# Shaping a nanobody against an MbtH-like protein

The target was an MbtH-like domain-containing protein from Streptomycetaceae. Its site combined a strand surface, the neighbouring loops and an acidic helix.

Target sequence: MTTTSNTTSSNGTGAAGEPLVRVAEFRTDSRYRLVHFKDEGWKPLAPEEFEPEVKHHYPDLDPHDPVRVHWDDRPWQWPTWHPGEA

Starting nanobody: QVQLVESGGGLVQAGGSLRLSCAASGRIFQIIEMGWYRQAPGKQRELVAAISFRGRIEYGDFVKGRFTISRGNAKNTVYLQMNSLSVEDTAVYYCAAEVLTDSPSPDSPPPQGFYWGQGTQVTVSS

Predicted complex (target, then binder):
């Protein structure tokens, strides 16, 4: 456990403990994941756009950090084409 | 909520060209991506081309440089230029769009949908 900062609220969910990056639930009717950046809001990202966007917003953040980068489900997965779905 | 209208399909000789167009209308806050899919009888629907609002373009492997997707001057319009057509390109071509239908809120992902046009038949004769 690191002790370098007491001001970070990383103990779970909620307003004080919200991650810097949140990826919304996987959707079968999309080719994108919706990603929330704490300083900007929601934006749709393709797989190749995710890490560059995380680094753009937070240059020192490891995109694989499970505390600051939260996936609602299916980490590191993107939907594929889904013919005929309503 | 969202309607997609295709045009430009028809009958063409092998080696020929067609240009498909698609316009989206309705409850649209932002188009995330528009594109074209095709389906021949007995086959699965497959990606032909897609273009995102950020300019990301993807083509199906079978396209091999023969087709080009582009945006029209109207921001909810896309085109598919199809050159060097062969009999294997015979299919119904569907416009598709992924859309955010409302503005985002701080607490929730914006509502989105994936919409299909009615399809336009492309028939390539030898």
């Amino acid at each position: 456990m690191t002790t370098t900062s007491n001001t970070t609220s990383s103990n779970g969910t909620g307003a004080a403990g919200e991650p810097l990056v949140r990826v919304a639930e996987f959707r079968t009717d999309s080719r994108y994941r919706l990603v929330h950046f704490k300083d900007e809001g929601w934006k749709p990202l393709a797989p190749e756009e995710f890490e560059p966007e995380v680094k753009h917003h937070y240059p020192d953040l490891d995109p694989h950090d499970p505390v600051r980068v939260h996936w609602d489900d299916r980490p590191w997965q993107w939907p594929t084409w889904h013919p005929g779905e309503a | 909520q969202v309607q997609l209208v295709e045009s430009g399909g028809g009958l063409v000789q092998a080696g020929g060209s067609l240009r498909l167009s698609c316009a989206a209308s309705g409850r649209i806050f932002q188009i995330i991506e528009m594109g074209w899919y095709r389906q021949a009888p007995g086959k699965q629907r497959e990606l032909v081309a897609a273009i995102s609002f950020r300019g990301r373009i993807e083509y199906g492997d079978f396209v091999k440089g023969r087709f080009t997707i582009s945006r029209g001057n109207a921001k909810n319009t896309v085109y598919l230029q199809m050159n060097s057509l062969s009999v294997e390109d015979t299919a119904v071509y569907y416009c598709a769009a992924e859309v955010l239908t409302d503005s985002p809120s701080p607490d929730s992902p914006p509502p989105q949908g994936f919409y299909w046009g009615q399809g336009t038949q492309v028939t390539v004769s030898s």

The target's strands offered the nonpolar Leu34, Trp42 and Pro44, a loop presented Ser30, Arg31 and Tyr32, and the helix carried Glu48, Glu49 and Glu53. Of the starting nanobody's binding loops, CDR1 lay against Tyr32 and Pro44, CDR2 faced the helix, and CDR3 reached from Ser30 to Trp42. Numbering is sequential along each chain and follows no antibody scheme.

All structures and all gains or losses in binding were computed, and none was checked by experiment. Each round was compared with the reference, the best design up to that point.

## Round 1: Pro109

With alanine in place of Pro109 in CDR3, the predicted effect was neutral, and the starting design remained the reference. Proline had rested on the target's Ala24 and Trp42. Alanine kept only the Trp42 contact, suggesting that the one with Ala24 was dispensable.

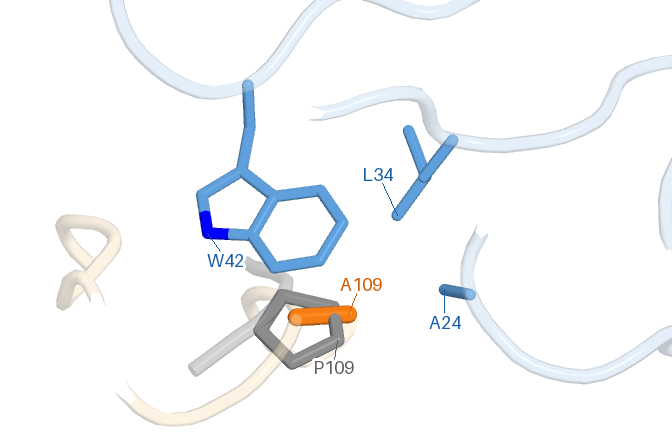
Alanine (orange) in place of binder Pro109 (gray), with target Ala24, Leu34 and Trp42 in blue. The close-ups each come from a single predicted structure, whose polar contacts are dashed; a bond that most other predictions lack is treated as absent in the text.

## Round 2: Ser108 and Phe114

Arginine in place of Ser108 and tyrosine in place of Phe114, both in CDR3, had a neutral predicted effect and were set aside. Position 108 still hydrogen-bonded to target Trp42 through its backbone, which needs no particular side chain. Phe114 had grazed target Asp29, whereas tyrosine lay against target Pro83.

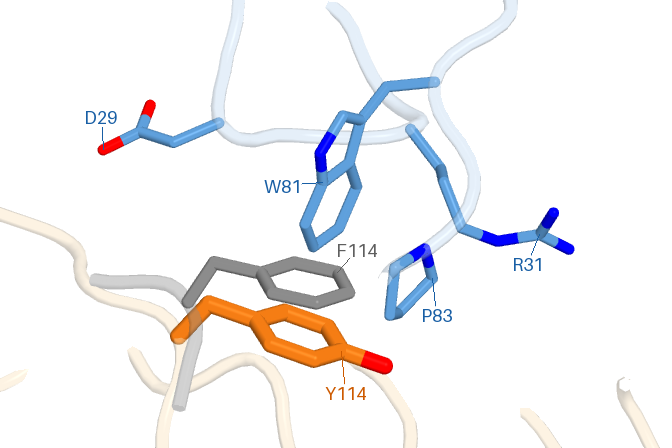
Tyrosine in place of Phe114, with target Asp29, Arg31, Trp81 and Pro83.

## Round 3: Arg54 and Pro110

For tyrosine in place of Arg54 in CDR2 and methionine in place of Pro110 in CDR3, the predicted effect was negative, so neither was kept. Tyrosine touched target Lys43 and Leu45 but, being uncharged, lost arginine's salt bridges to Glu49 and Glu53. Methionine kept target Leu34 while exchanging Trp42 for Arg27, and the nanobody shifted on the site. Either swap could have been responsible.

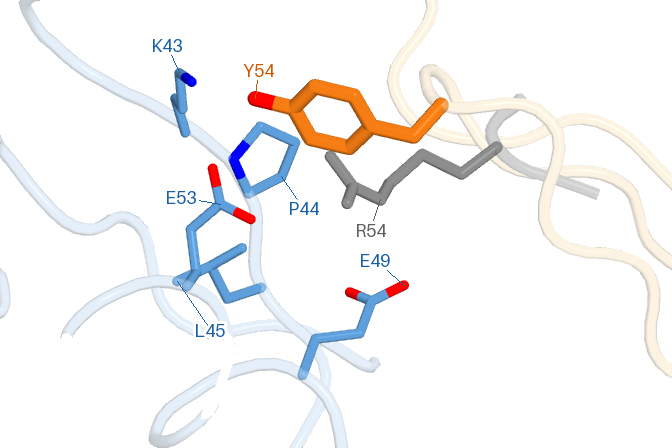
Tyrosine in place of Arg54, with target Lys43, Leu45, Glu49 and Glu53.

## Round 4: Glu33

Tyrosine in place of Glu33 in CDR1 had a strongly negative predicted effect and was dropped. Glutamate had nestled against target Arg31 and Tyr32, forming a salt bridge with the first and a hydrogen bond with the second. The variant could not be placed reliably on the target, perhaps because a bulky neutral ring did not suit this polar spot.

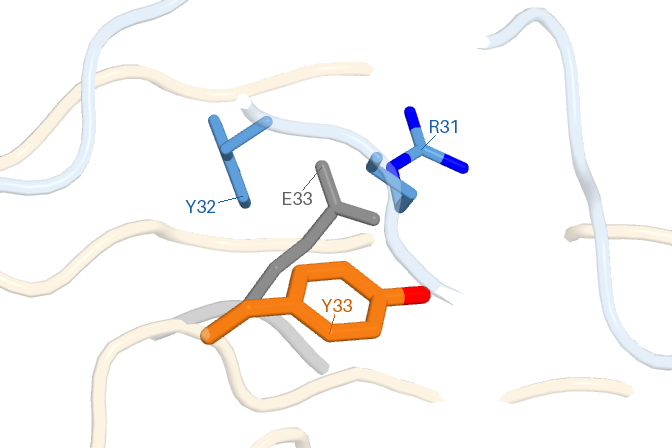
Tyrosine in place of Glu33, with target Arg31 and Tyr32.

## Round 5: Pro104

Threonine in place of Pro104 in CDR3 was neutral in its predicted effect, leaving the reference unchanged. Proline's contact with target Trp42 disappeared, as did the hydrogen bond from the binder's Ser105 backbone to that residue. This stretch of the loop apparently tolerated some loosening.

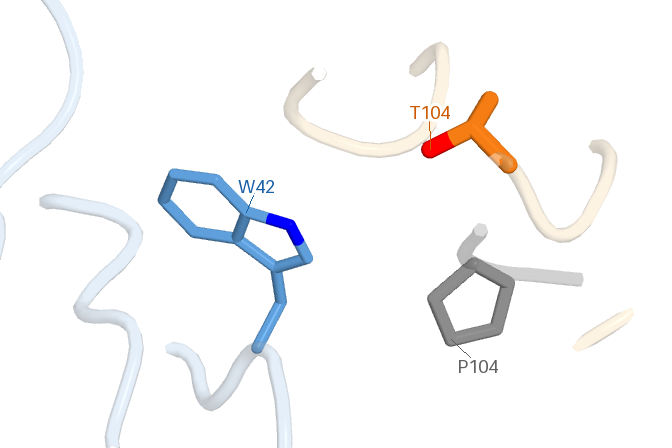
Threonine in place of Pro104, with target Trp42.

## Round 6: Arg54 and Pro110

This round put asparagine in place of Arg54 and glutamate in place of Pro110. The predicted effect was negative, and both were discarded. No dependable pose emerged, but asparagine lacked the charge to pair with the target's helix, and glutamate would have brought a charge to nonpolar Leu34 and Trp42. Either might have hurt.

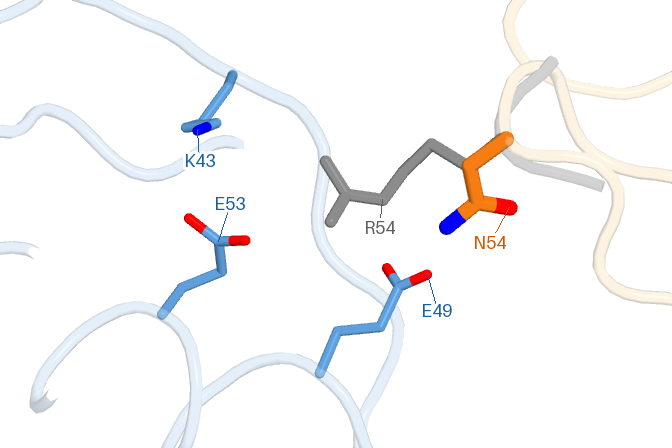
Asparagine in place of Arg54, laid onto the earlier design's pose, with target Lys43, Glu49 and Glu53.

## Round 7: Glu98

Aspartate in place of Glu98 in CDR3 gave a positive predicted effect and entered the reference. The shorter acid kept its packing and hydrogen bond with target Ser30 but gave up a bond to the Arg31 backbone. Elsewhere, binder Phe53 met target Pro44, Leu100 met target Leu34, and Gln112 hydrogen-bonded to target Arg27. The shorter side chain may have let the surrounding loops settle closer.

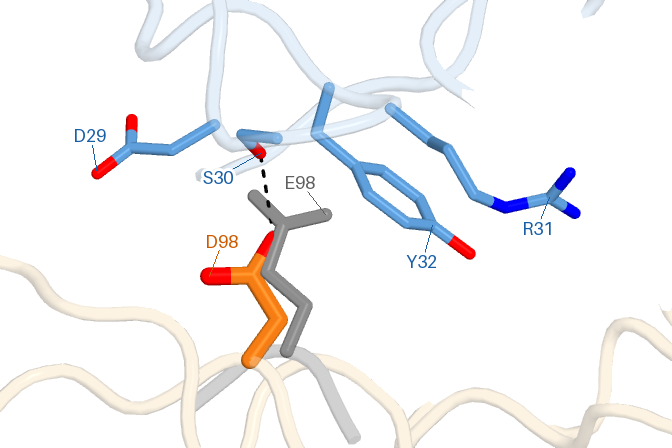
Aspartate in place of Glu98, with target Asp29, Ser30, Arg31 and Tyr32.

## Round 8: Phe29, Arg54, Asp98 and Ser108

Four swaps came together: serine in place of Phe29, serine in place of Arg54, glutamate in place of Asp98 and tyrosine in place of Ser108. Their predicted effect was negative, and none was retained. Ser54 offered a hydrogen bond to target Glu49 instead of salt bridges, Glu98 undid the previous round, and Tyr108 only brushed target Trp42. Position 29 in CDR1 had no lasting contact in either form. The loss could not be assigned to one swap.

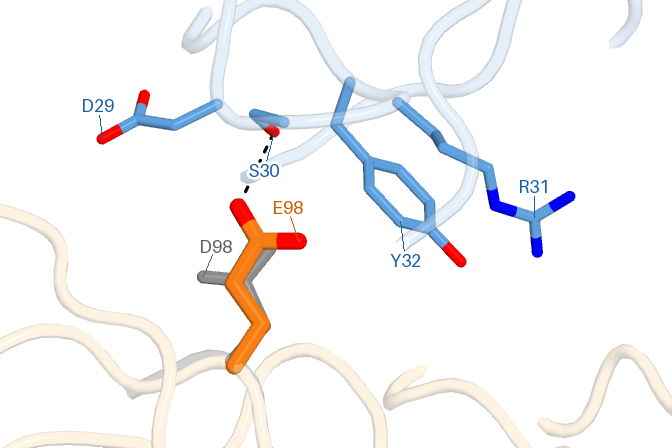
Glutamate in place of Asp98, with target Asp29, Ser30, Arg31 and Tyr32.

## Round 9: Phe53

With tyrosine in place of Phe53 in CDR2, the predicted effect was positive, and the variant became the reference. The ring stayed on target Pro44, and the residue now also hydrogen-bonded to that proline's backbone. Binder Arg54 additionally packed against target Glu49. The hydroxyl probably helped by adding a polar bond without sacrificing ring contact.

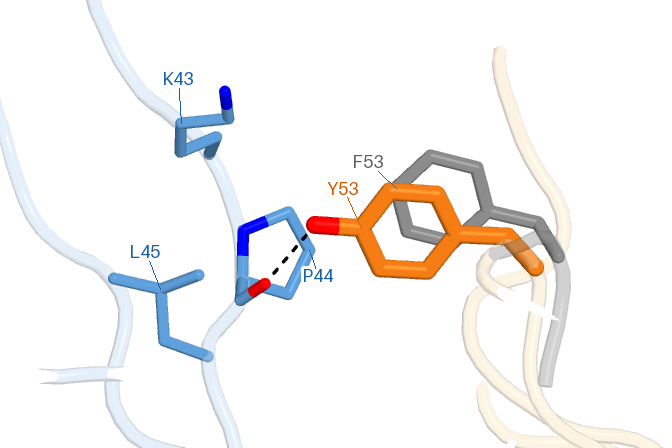
Tyrosine in place of Phe53, with target Lys43, Pro44 and Leu45.

## Round 10: Arg54 and Phe114

Histidine in place of Arg54, paired with isoleucine in place of Phe114, had a strongly negative predicted effect and was rejected. Histidine, shorter and mostly uncharged, replaced the salt bridges with a hydrogen bond to target Glu49. Isoleucine left target Trp81 and Pro83 for Asp29, and binder Trp116 also lost Pro83. Lost charge pairing and lost aromatic packing may both have contributed.

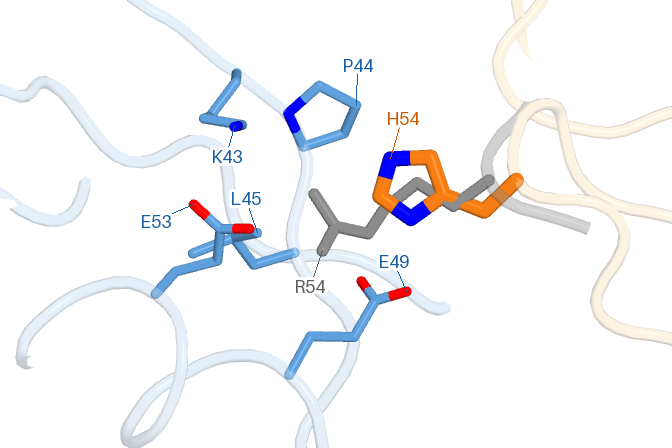
Histidine in place of Arg54, with target Lys43, Leu45, Glu49 and Glu53.

## Round 11: Gln112

Valine in place of Gln112 in CDR3 produced a neutral predicted effect and was not adopted. A hydrogen bond to target Ser30 gave way to packing against Arg27, while binder Leu100 lost target Leu34. These changes may have roughly cancelled.

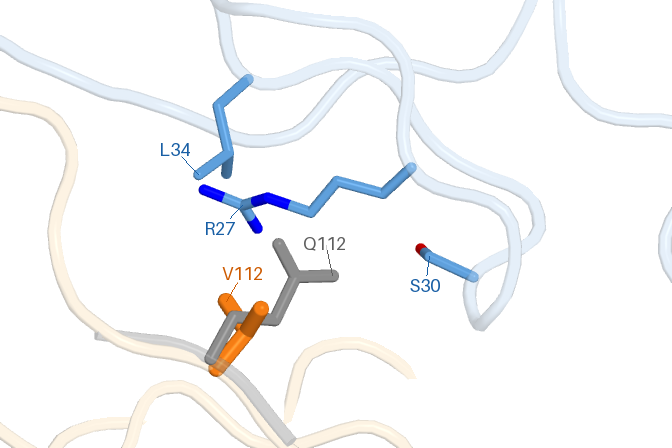
Valine in place of Gln112, with target Arg27, Ser30 and Leu34.

## Round 12: Pro106

For serine in place of Pro106 in CDR3, the predicted effect was positive, and the swap was carried forward. Proline had only skimmed target His36 and Trp42, and serine made no stable contact, so the contacts did not explain the gain. A less constrained loop backbone was one possibility.

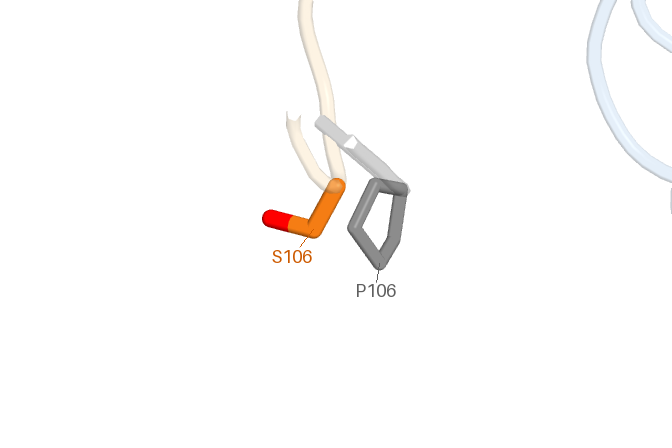
Serine in place of Pro106, with no target residue near enough to draw.

## Round 13: Pro109

Phenylalanine in place of Pro109 had a negative predicted effect, and proline stayed. The larger ring kept target Ala24 and Trp42 and even reached Arg22, so wider contact was no guarantee of improvement. Since alanine had been tolerated, excess bulk seemed a likelier cause than the loss of proline's rigidity.

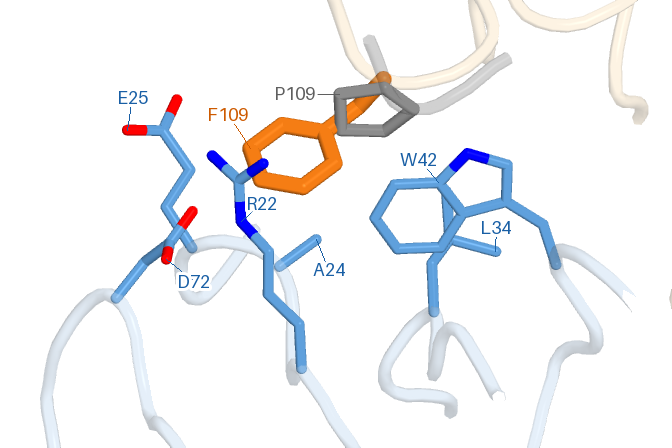
Phenylalanine in place of Pro109, with target Arg22, Ala24, Leu34 and Trp42.

## Round 14: Ser52

With arginine in place of Ser52 in CDR2, the predicted effect was negative, and the reference stood. Serine had sat against target Tyr32, whereas arginine pressed on target Arg31, bringing like charges together. The binder's neighbouring Tyr53 gained contact with Tyr32 but lost its hydrogen bond to Pro44. Repulsion and crowding were both plausible causes.

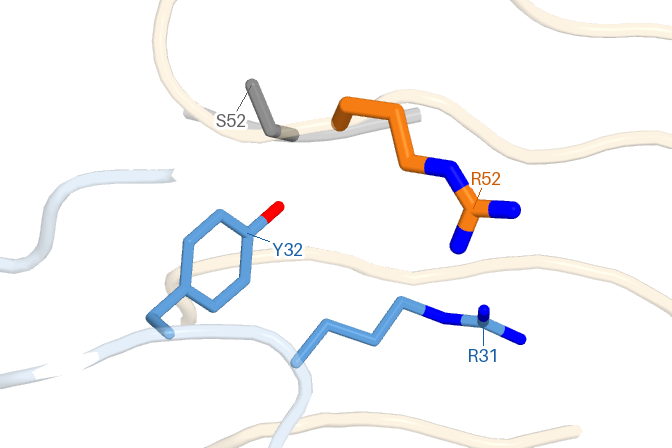
Arginine in place of Ser52, with target Arg31 and Tyr32.

## Round 15: Asp107, Ser108, Pro111 and Phe114

CDR3 received glycine in place of Asp107, arginine in place of Ser108, glutamate in place of Pro111 and tyrosine in place of Phe114. The predicted effect was positive, and all four joined the reference.

Position 107 lost its backbone hydrogen bond to target Arg22, Arg108 kept the one to Trp42, Glu111 stayed clear of the target, and position 114 moved from target Pro83 to Trp81. The backbones of binder Pro104 and Ser106 gained hydrogen bonds to Trp42, suggesting a better-fitting loop. No single swap could be credited, although those at 108 and 114 had been neutral as a pair in the starting design.

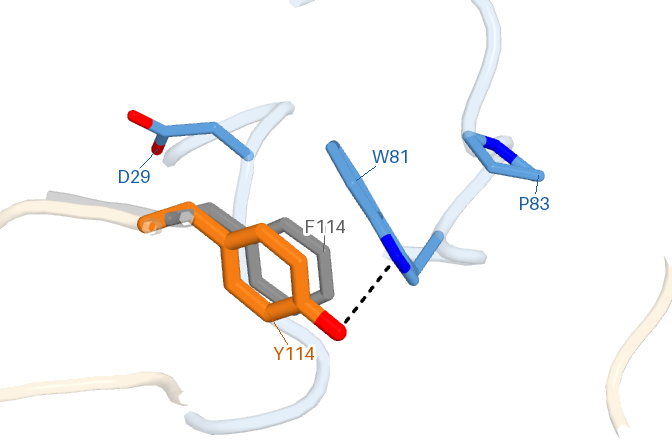
Tyrosine in place of Phe114, with target Asp29, Trp81 and Pro83.

## Round 16: Pro110

Valine in place of Pro110 was strongly negative in its predicted effect and was discarded. Proline had lain against target Leu34 and Trp42, which valine hardly reached. Binder Pro104, Ser106 and Arg108 all lost their backbone bonds to Trp42, and new contacts elsewhere did not compensate. Proline's ring probably both fitted this patch and held the loop in shape.

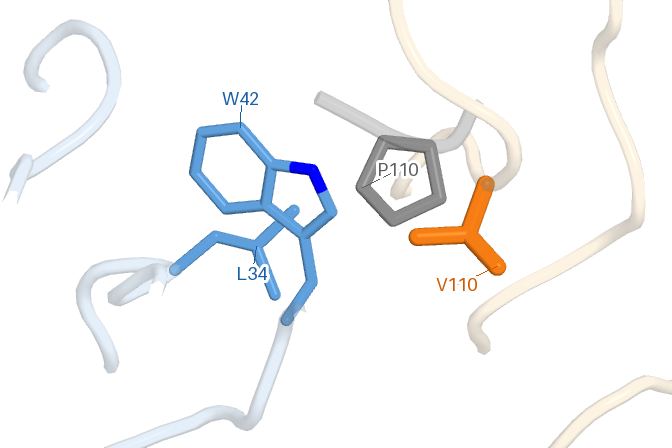
Valine in place of Pro110, with target Leu34 and Trp42.

## Round 17: Ile31

For valine in place of Ile31 in CDR1, the predicted effect was neutral, and the reference did not change. Neither residue engaged the target consistently. In the binder's framework, Tyr37 reached target Gly84 and Leu47 bonded to Glu85, while Trp116 lost Pro83, with no evident net benefit.

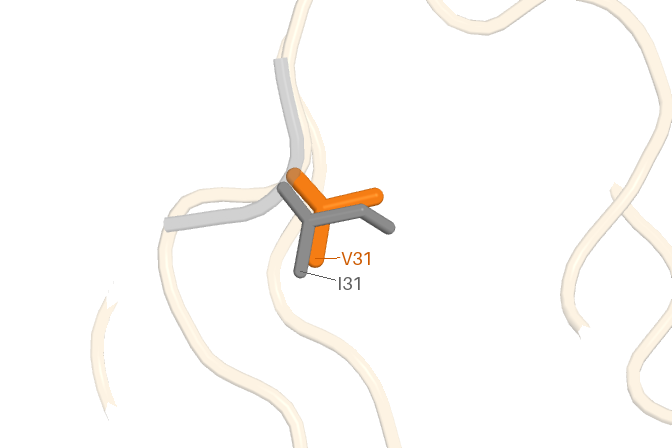
Valine in place of Ile31, with no target residue near enough to draw.

## Round 18: Gln30 and Ile31

Leucine in place of Gln30 and valine in place of Ile31 together had a positive predicted effect, giving a new reference. Glutamine had only grazed target Pro44, whereas leucine packed against its nonpolar ring. Because valine alone had been neutral, leucine was the likely contributor, perhaps aided by its neighbour. Framework contacts shifted much as in round 17, and binder Glu33 lost its salt bridge to target Arg31.

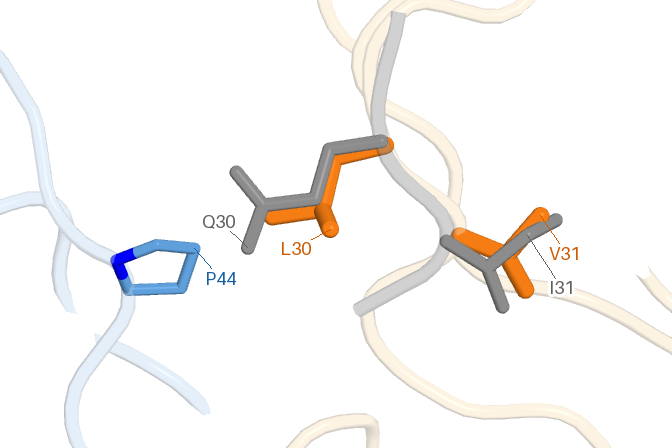
Leucine in place of Gln30 and valine in place of Ile31, with target Pro44.

## Round 19: Pro110

With tyrosine in place of Pro110, the predicted effect was strongly negative, and proline was retained. Tyrosine lay on target Arg27 instead of Leu34 and Trp42. The nanobody shifted, and its Tyr37 and Leu47 lost target Glu85. Taken with the valine result, this suggested that the position needed proline's shape more than a generally nonpolar side chain.

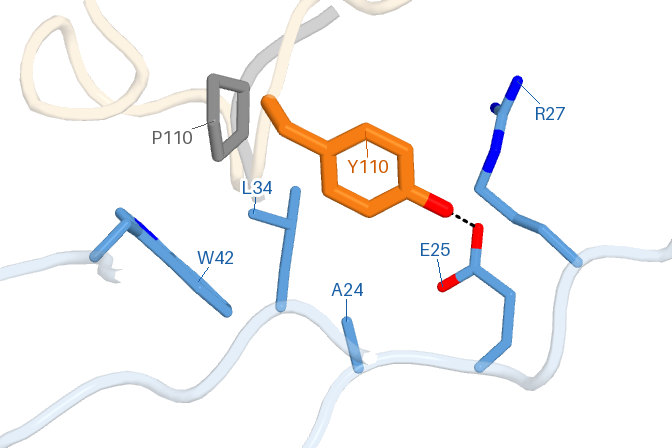
Tyrosine in place of Pro110, with target Arg27, Leu34 and Trp42.

## The resulting design

The design from round 18 was the best overall, with far better predicted binding than the start. It carried Leu30, Val31, Tyr53, Asp98, Ser106, Gly107, Arg108, Glu111 and Tyr114.

Final nanobody: QVQLVESGGGLVQAGGSLRLSCAASGRIFLVIEMGWYRQAPGKQRELVAAISYRGRIEYGDFVKGRFTISRGNAKNTVYLQMNSLSVEDTAVYYCAADVLTDSPSSGRPPEQGYYWGQGTQVTVSS

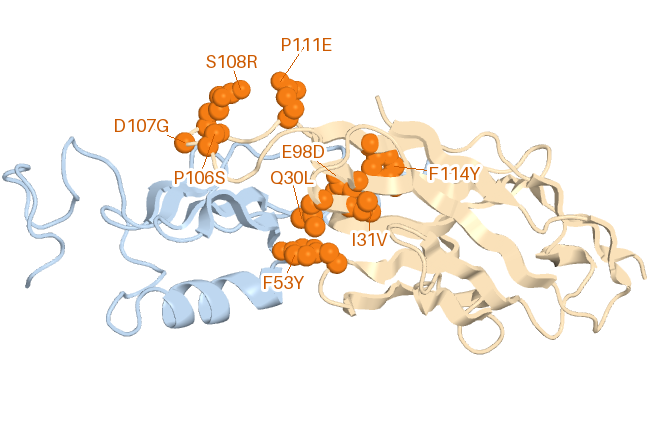
The whole final complex, with the target in pale blue, the binder in pale orange and side chains that differ from the start as orange spheres.

## What this target wanted from a binder

On the target's strands, the predictions favored a CDR3 with proline at 110 against Leu34 and Trp42, a compact residue at 109, and backbone hydrogen bonds to Trp42 from positions 104, 106 and 108. Target Pro44 was best served by nonpolar leucine at binder position 30 and by tyrosine at 53, which supplied both a ring and a hydrogen bond.

On the polar side, they favored a short acid at binder position 98 beside target Ser30, glutamate at 33 beside Tyr32, and a small residue at 52. Binder Arg54 and Arg56 paired with the acidic helix, and Glu58 with target Arg31. Every design lacking Arg54 fared worse, though each also carried other swaps.

The predictions argued against replacing the binder's Pro110, putting a large aromatic ring at 33 or 109, placing a bulky positive residue at 52 and, less certainly, removing the positive charge at 54.